Engineer: The target is a DUF2922 domain-containing protein from Anaerosphaera, possibly just one domain of it: MENAKSLELELSDVNEKVLKLSMFDPKDDIAREDIVNFEQAIVSSNVFLGPTGNIKEVSKAYIKEINIKEIL

The starting design is this minibinder: GPISYEEFFELLEKLMKSMGLEFEYDDDEDDEDGMSLEEHVERFLQKIEDLPKKEIIKIVEKMYEVLSPFMSEKRKKKAEKALEELIKFLQ

A model of the two together, with the target as the first chain:
């Protein structure tokens, strides 16, 4: 059985609209500082486009993990 | 000379998938809460299509750079191959 793990990122643009990204099989030990550094990099570089304008912040970041235990 | 949009689209999508990125897929049911990978790639291409190839290369390298701190070593190896392929296309 495979356990699924993803980094879920919500990137808010200047009009509060959200681009949602999932990154599967992220490394272990992602810390707040990694998210802050990512936020600074994408805001300064504009490599990601928001739905209505430039990305202004990472509004949400979390690890999603799904574990399936087969009983039968 | 001019860049083939279809080849660039395919190579960029391959790079994003190799990094483990997924967006909600584009279908007739449309999920208005998010942006599909195809929509993101298409908007990205529209923004950069008039740039010199050297500038386009800088942008795609930056995209990899900002995401690489989140990737496992296995993902990095896969994504680096896809990035090399994309950069060769742009040269």
């Amino acid at each position: 059985m495979e356990n699924a793990k993803s980094l879920e990122l919500e990137l808010s643009d200047v009009n509060e609209k959200v681009l949602k990204l999932s990154m599967f099989d992220p490394k272990d030990d992602i810390a707040r500082e990694d998210i802050v550094n990512f936020e600074q990099a994408i805001v300064s570089s504009n490599v990601f486009l928001g739905p209505t304008g430039n990305i202004k912040e990472v509004s949400k970041a979390y690890i999603k993990e799904i574990n399936i235990k087969e009983i039968l | 000379g001019p860049i083939s949009y279809e080849e660039f689209f395919e190579l960029l999508e391959k790079l994003m998938k190799s990094m483990g990125l997924e967006f909600e897929y584009d279908d007739d049911e449309d999920d208005e809460d998010g942006m599909s990978l195809e929509e993101h790639v298409e908007r990205f291409l529209q923004k950069i299509e008039d740039l010199p190839k050297k500038e386009i290369i800088k942008i795609v390298e930056k995209m990899y750079e900002v995401l690489s701190p989140f990737m496992s070593e296995k993902r990095k190896k896969k994504a680096e191959k896809a990035l090399e392929e994309l950069i060769k296309f742009l040269q």

Analyst: All structures here are computed, and every change in binding is a model's prediction for that variant rather than a measurement.

Engineer: Does L21Y in the binder leave binding intact?

Analyst: No, it is predicted to impair binding. This leucine sits on the binder's strand, against the target's M23. Tyrosine keeps that contact and reaches the target's own L21, but binder L67 loses M23. The larger ring may crowd its neighbours. The starting design remains the running best.

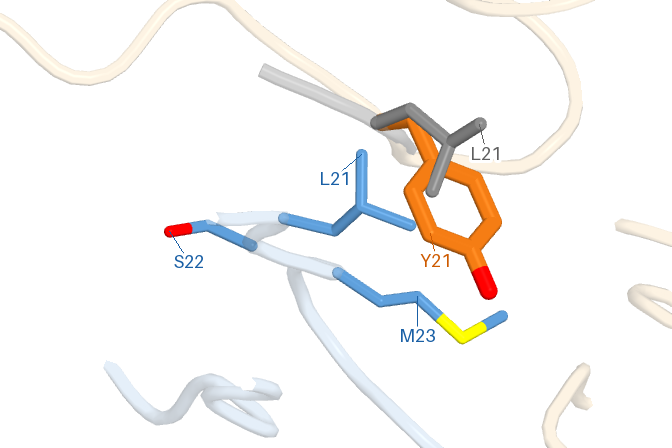
Binder change L21Y beside target L21, S22 and M23, with the old side chain gray, the new one orange and target residues blue. Only one of the repeated predictions is pictured each time, with dashes for its possible hydrogen bonds; a bond that most other predictions lack is treated as absent in the text.

Engineer: What is the expected affinity change for V66I?

Analyst: None to speak of. From the binder's third helix, valine rests on target F38, A41 and I42. Isoleucine keeps F38 and A41 but loses I42. Binder M63 gains target F48 while binder L67 loses F38, so the extra carbon seems only to reshuffle the hydrophobic contacts. Valine stays.

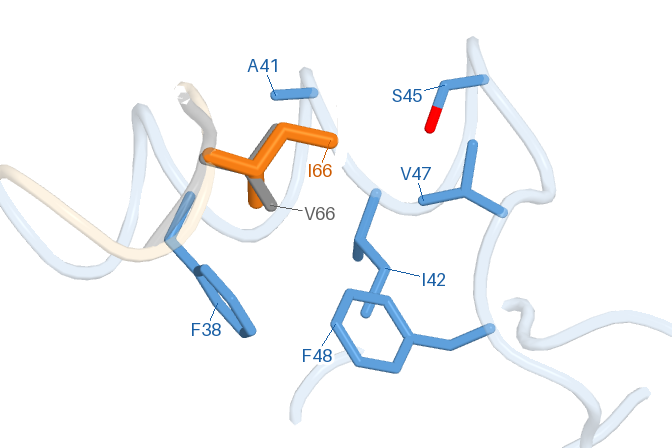
Binder change V66I with target F38, A41, I42 and F48.

Engineer: Tell me what D26E does to affinity for the target.

Analyst: It leaves predicted affinity about where it was. This loop aspartate has no lasting contact with the target. Glutamate lies against target V18 and forms a backbone hydrogen bond with it, while binder R43 loses its bond to the backbone of target P51. The new contact brings no net benefit, and the change is dropped.

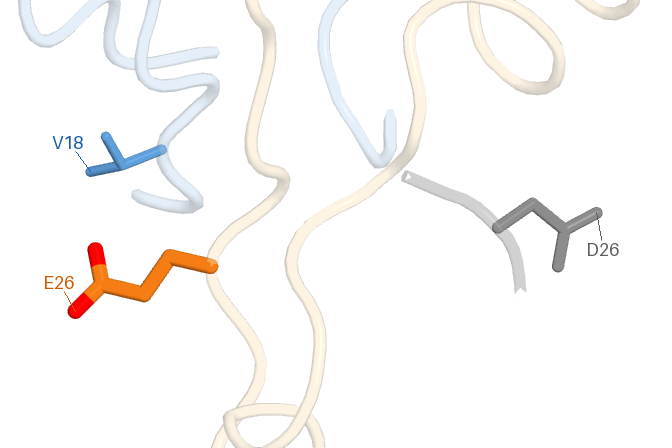
Binder change D26E near target V18, with the old binder overlaid on the new pose.

Engineer: Does D33E tend to improve or spoil binding?

Analyst: It seems to do neither in the model. Neither acid holds on to the target from this binder loop, and the charge is the same, which probably explains the indifference. Aspartate is retained.

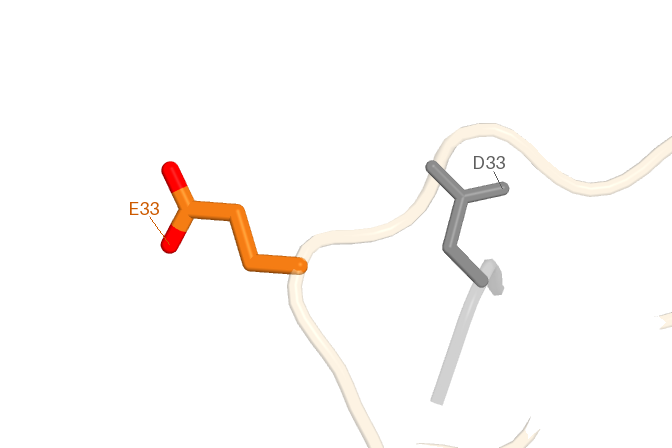
Binder change D33E, with the old binder overlaid on the new pose and no target residue near enough to draw.

Engineer: What's the predicted effect of E22Q?

Analyst: Neutral. On the binder's strand, both glutamate and glutamine form a backbone hydrogen bond with target S22 and lie against target F24. Strand pairing uses the main chain, and the side chains are similar in shape, so the charge appears dispensable. The running best is unchanged.

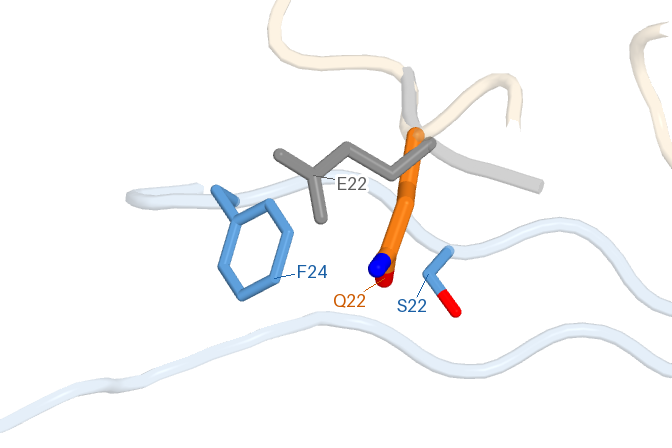
Binder change E22Q with target S22 and F24.

Engineer: Does binding survive K47M?

Analyst: Yes, it is essentially untouched in the prediction. Lysine, in the binder's second helix, leans on target L49, presumably through the carbon part of its side chain, and methionine does likewise. Nearby, binder H40 replaces binder F23 against target L19. The change is not kept.

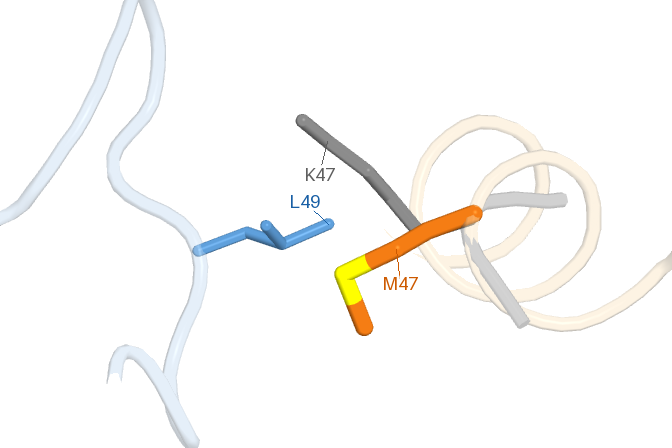
Binder change K47M beside target L49.

Engineer: And the expected affinity change for K47I?

Analyst: Next to none. Isoleucine takes over lysine's contact with target L49, and binder H40 again picks up target L19. A branched hydrophobic side chain suits a leucine partner, but apparently no better than lysine does, so it is set aside.

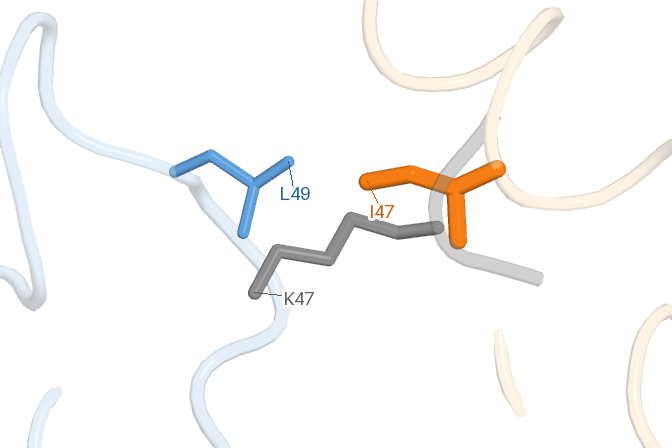
Binder change K47I beside target L49.

Engineer: Tell me what K47L does to affinity.

Analyst: It leaves the computed affinity much the same. Leucine also meets target L49, and binder M63 gains target F48. With methionine, isoleucine and leucine all matching lysine, this position seems to need only some nonpolar surface. Lysine stays.

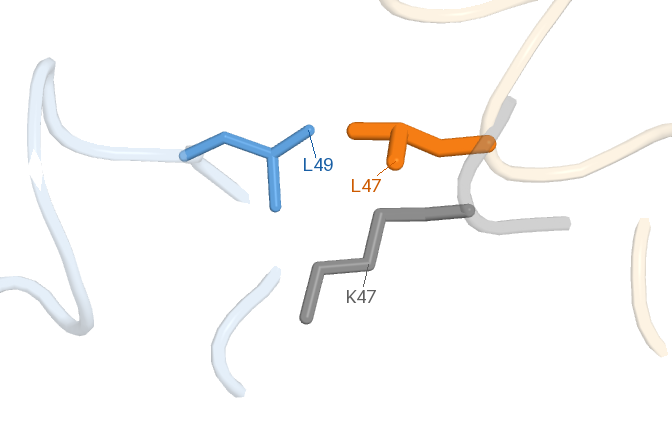
Binder change K47L beside target L49.

Engineer: Is M35Y likely to help or hurt binding?

Analyst: Neither, according to the prediction. Methionine reaches from a binder loop to target P51, whereas tyrosine finds no stable partner. Binder R43 also loses its hydrogen bond to that proline's backbone. I infer that these P51 contacts contribute little. We continue from the starting design.

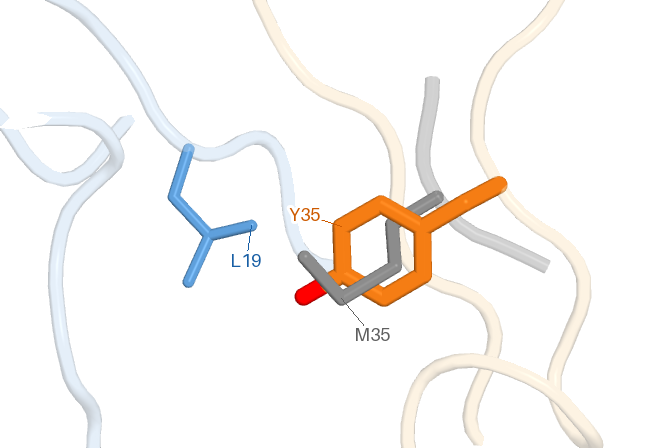
Binder change M35Y near target L19, with the old binder overlaid on the new pose.

Engineer: What does L21P do to predicted binding?

Analyst: Harm. Proline keeps leucine's contact with target M23 and adds target L21. But binder F70 and M71 both come off M23, and binder R75 loses its salt bridge to target D25. Proline restricts the backbone and has no amide hydrogen, so it may distort the binder's strand where it pairs with the target. It is discarded.

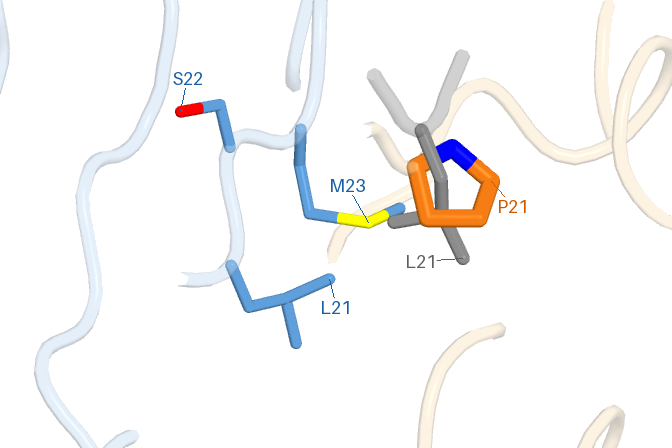
Binder change L21P with target L21, S22 and M23.

Engineer: Does M19I leave binding intact?

Analyst: Yes, predicted binding hardly moves. Methionine, in the binder's first helix, only grazes target M23, and isoleucine brushes both M23 and F24. Binder L21 and M71 lose M23 while binder M63 gains target F48. Such a marginal position seems to accept either hydrophobic shape, and methionine remains.

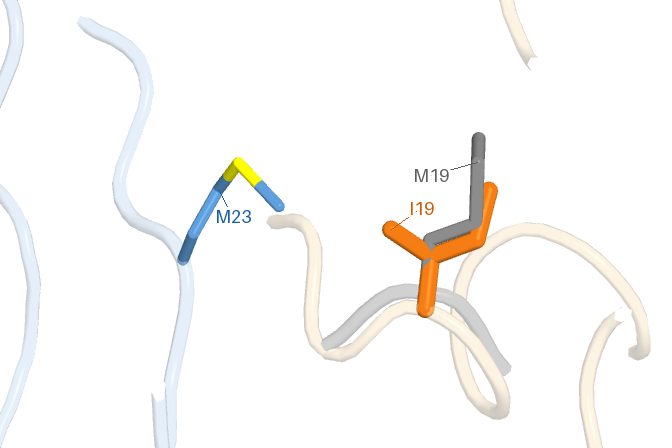
Binder change M19I near target M23.

Engineer: What affinity change is expected for L21W?

Analyst: A decrease. Where leucine touches target M23, tryptophan spreads across target L9, L21, S22 and M23. Yet binder F23 loses target L19, binder L67 loses M23, and the salt bridge from binder R75 to target D25 goes. As with tyrosine, the ring's own contacts seem to come at its neighbours' expense. It is not carried forward.

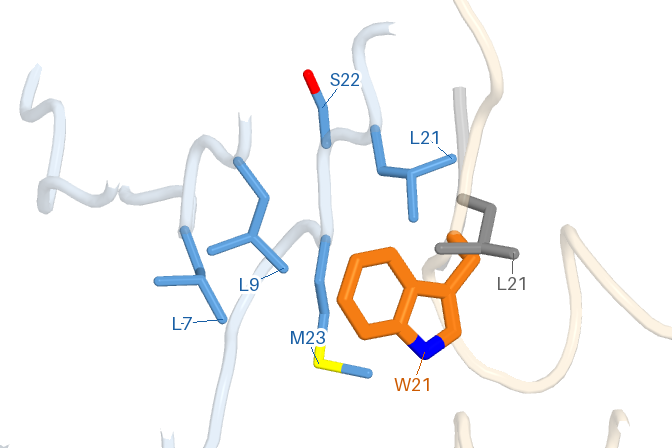
Binder change L21W with target L7, L9, L21, S22 and M23.

Engineer: Tell me what L21A does to affinity.

Analyst: It raises the predicted affinity, and this becomes the running best. Alanine still touches target M23, as leucine does. In the third helix, binder M63 and V66 gain target F48 and binder F70 gains target L9, though binder M71 loses M23 and binder R43 loses its bond to target P51. My inference is that a small side chain lets that helix settle against the target, without proline's constraint on the strand.

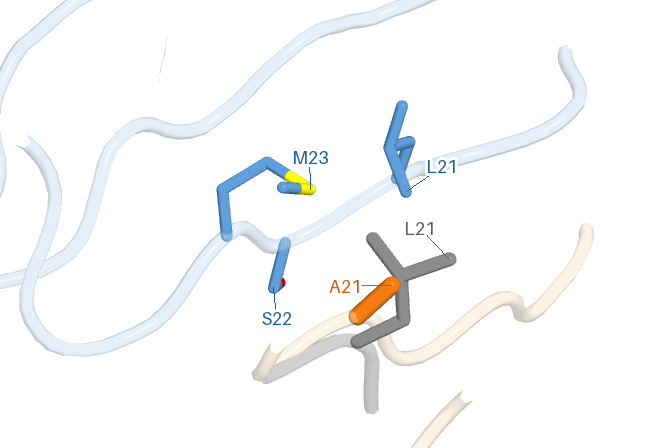
Binder change L21A with target L21, S22 and M23.

Engineer: On top of L21A, does R43K tend to improve or spoil binding?

Analyst: The model suggests neither. In the running best, this second-helix arginine only skims target P51, and the shorter lysine makes no persistent contact. The positive charge is preserved and there is apparently little to lose. Arginine stays.

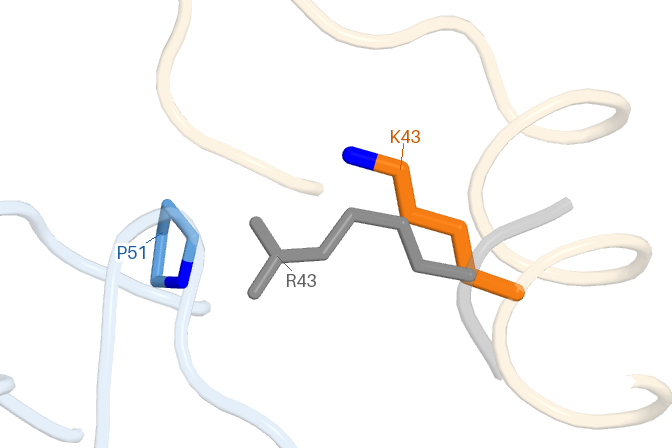
Binder change R43K near target P51.

Engineer: A verdict on the predicted effect of L67F?

Analyst: Neutral. From the third helix, leucine contacts target M23, F38 and F48, and phenylalanine adds target L21. Binder D33 gains a salt bridge to target K17, but binder F70 loses target L9 and binder K47 loses target L49. This hydrophobic patch seems to accept a ring without rewarding it, so L21A alone goes forward.

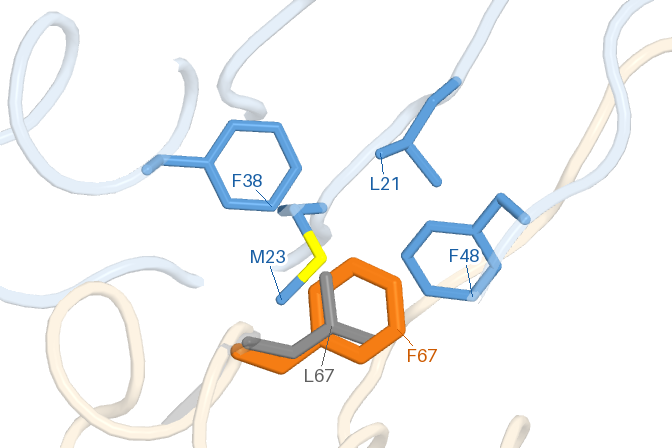
Binder change L67F with target L21, M23, F38 and F48.

Engineer: Does binding hold up with G20E?

Analyst: No, the prediction is weaker binding. This glycine, in the loop just before the binder's strand, makes a backbone hydrogen bond with target F24. Glutamate keeps the bond and adds a side-chain contact with F24, so the contacts don't explain the decline. Possibly the loop needs backbone angles that glycine adopts more easily. Glycine is kept.

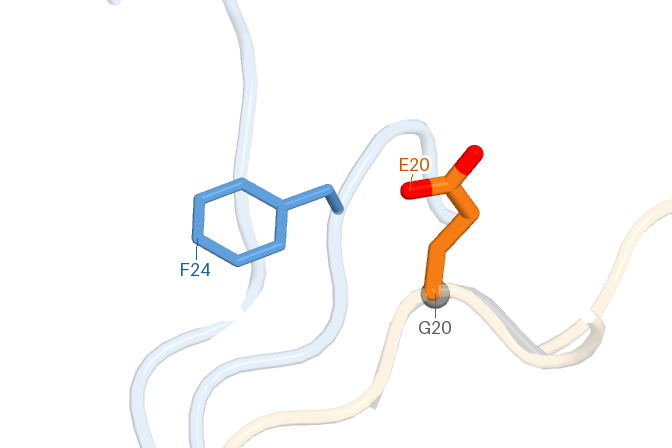
Binder change G20E beside target F24.

Engineer: What is the expected affinity change for F44R?

Analyst: Nothing appreciable. Phenylalanine in the second helix rests on target L49. Arginine preserves that contact and donates a hydrogen bond to the backbone of target V47, while binder K47 loses L49. The polar gain may simply offset the lost hydrophobic surface. The running best stands.

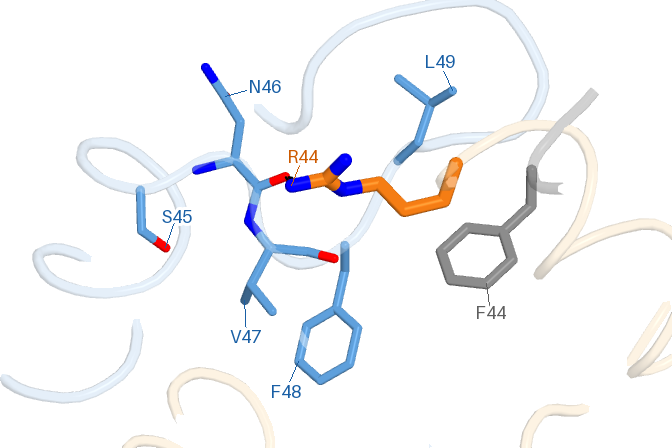
Binder change F44R with target V47, F48 and L49.

Engineer: Tell me what F70L does to affinity.

Analyst: It raises it in the prediction, and joins L21A in the running best. At the end of the third helix, phenylalanine contacts target L7, L9, M23, I30, D34, I35 and F38. Leucine keeps only L7, M23 and F38, along with the backbone hydrogen bond to target K27. Elsewhere, binder D33 forms a salt bridge with target K17, binder M35 meets target P51, and binder H40 replaces K47 on target L49.

Similar outlying gains accompany L67F without benefit, so the contacts don't fully account for this result. Leucine may just fit the pocket with less strain.

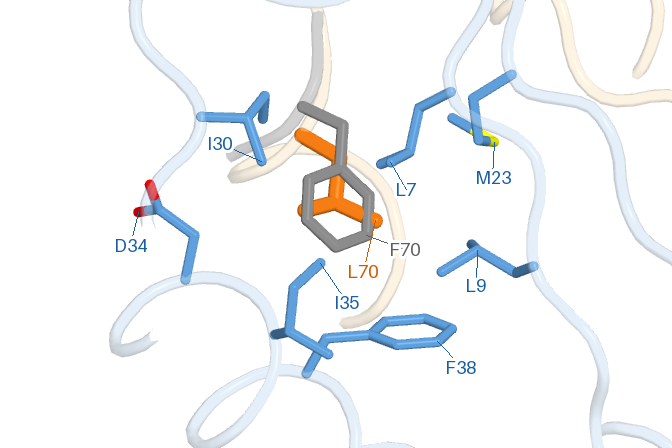
Binder change F70L with target L7, L9, M23, I30, D34, I35 and F38.

Engineer: Which design is best overall?

Analyst: The one carrying L21A and F70L. It is predicted to bind far better than the start, and its modelled interface is confident, though whether it really binds is unknown.

Its sequence is: GPISYEEFFELLEKLMKSMGAEFEYDDDEDDEDGMSLEEHVERFLQKIEDLPKKEIIKIVEKMYEVLSPLMSEKRKKKAEKALEELIKFLQ

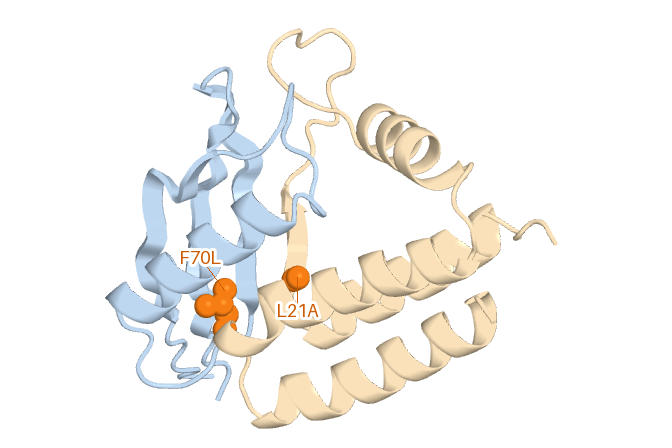
The final complex, with the target pale blue, the binder pale orange and the side chains that differ from the start shown as orange spheres.

Engineer: What does this target want from a binder?

Analyst: The predictions favor a paired strand beside a hydrophobic helix face. Binder G20, E22 and E24 make backbone hydrogen bonds with target F24, S22 and K20, while binder F23 covers target L19, L21 and F48. Glycine is preferred to glutamate at binder position 20, and alanine is the best residue tried at 21, whereas 22 takes glutamate or glutamine.

On the helix, binder M63, V66, L67 and L70 supply nonpolar side chains to a surface that includes target L7, M23, F38, I42, V47 and F48. Moderate size appears sufficient: enlarging 66 or 67 brings no predicted gain, and leucine is favored over phenylalanine at 70. Around this core, binder P69 and L70 hydrogen-bond through their backbones to target K27, and salt bridges join binder R75 to target D25 and binder D33 to target K17, though no round isolates what those bridges contribute.

The binder's second helix and the loop residues at 26, 33 and 35 tolerate the changes tried but gain nothing from them. The predictions argue against large rings or proline at binder position 21, and against choosing a side chain just because it touches more of the target, since both favorable changes make a side chain smaller.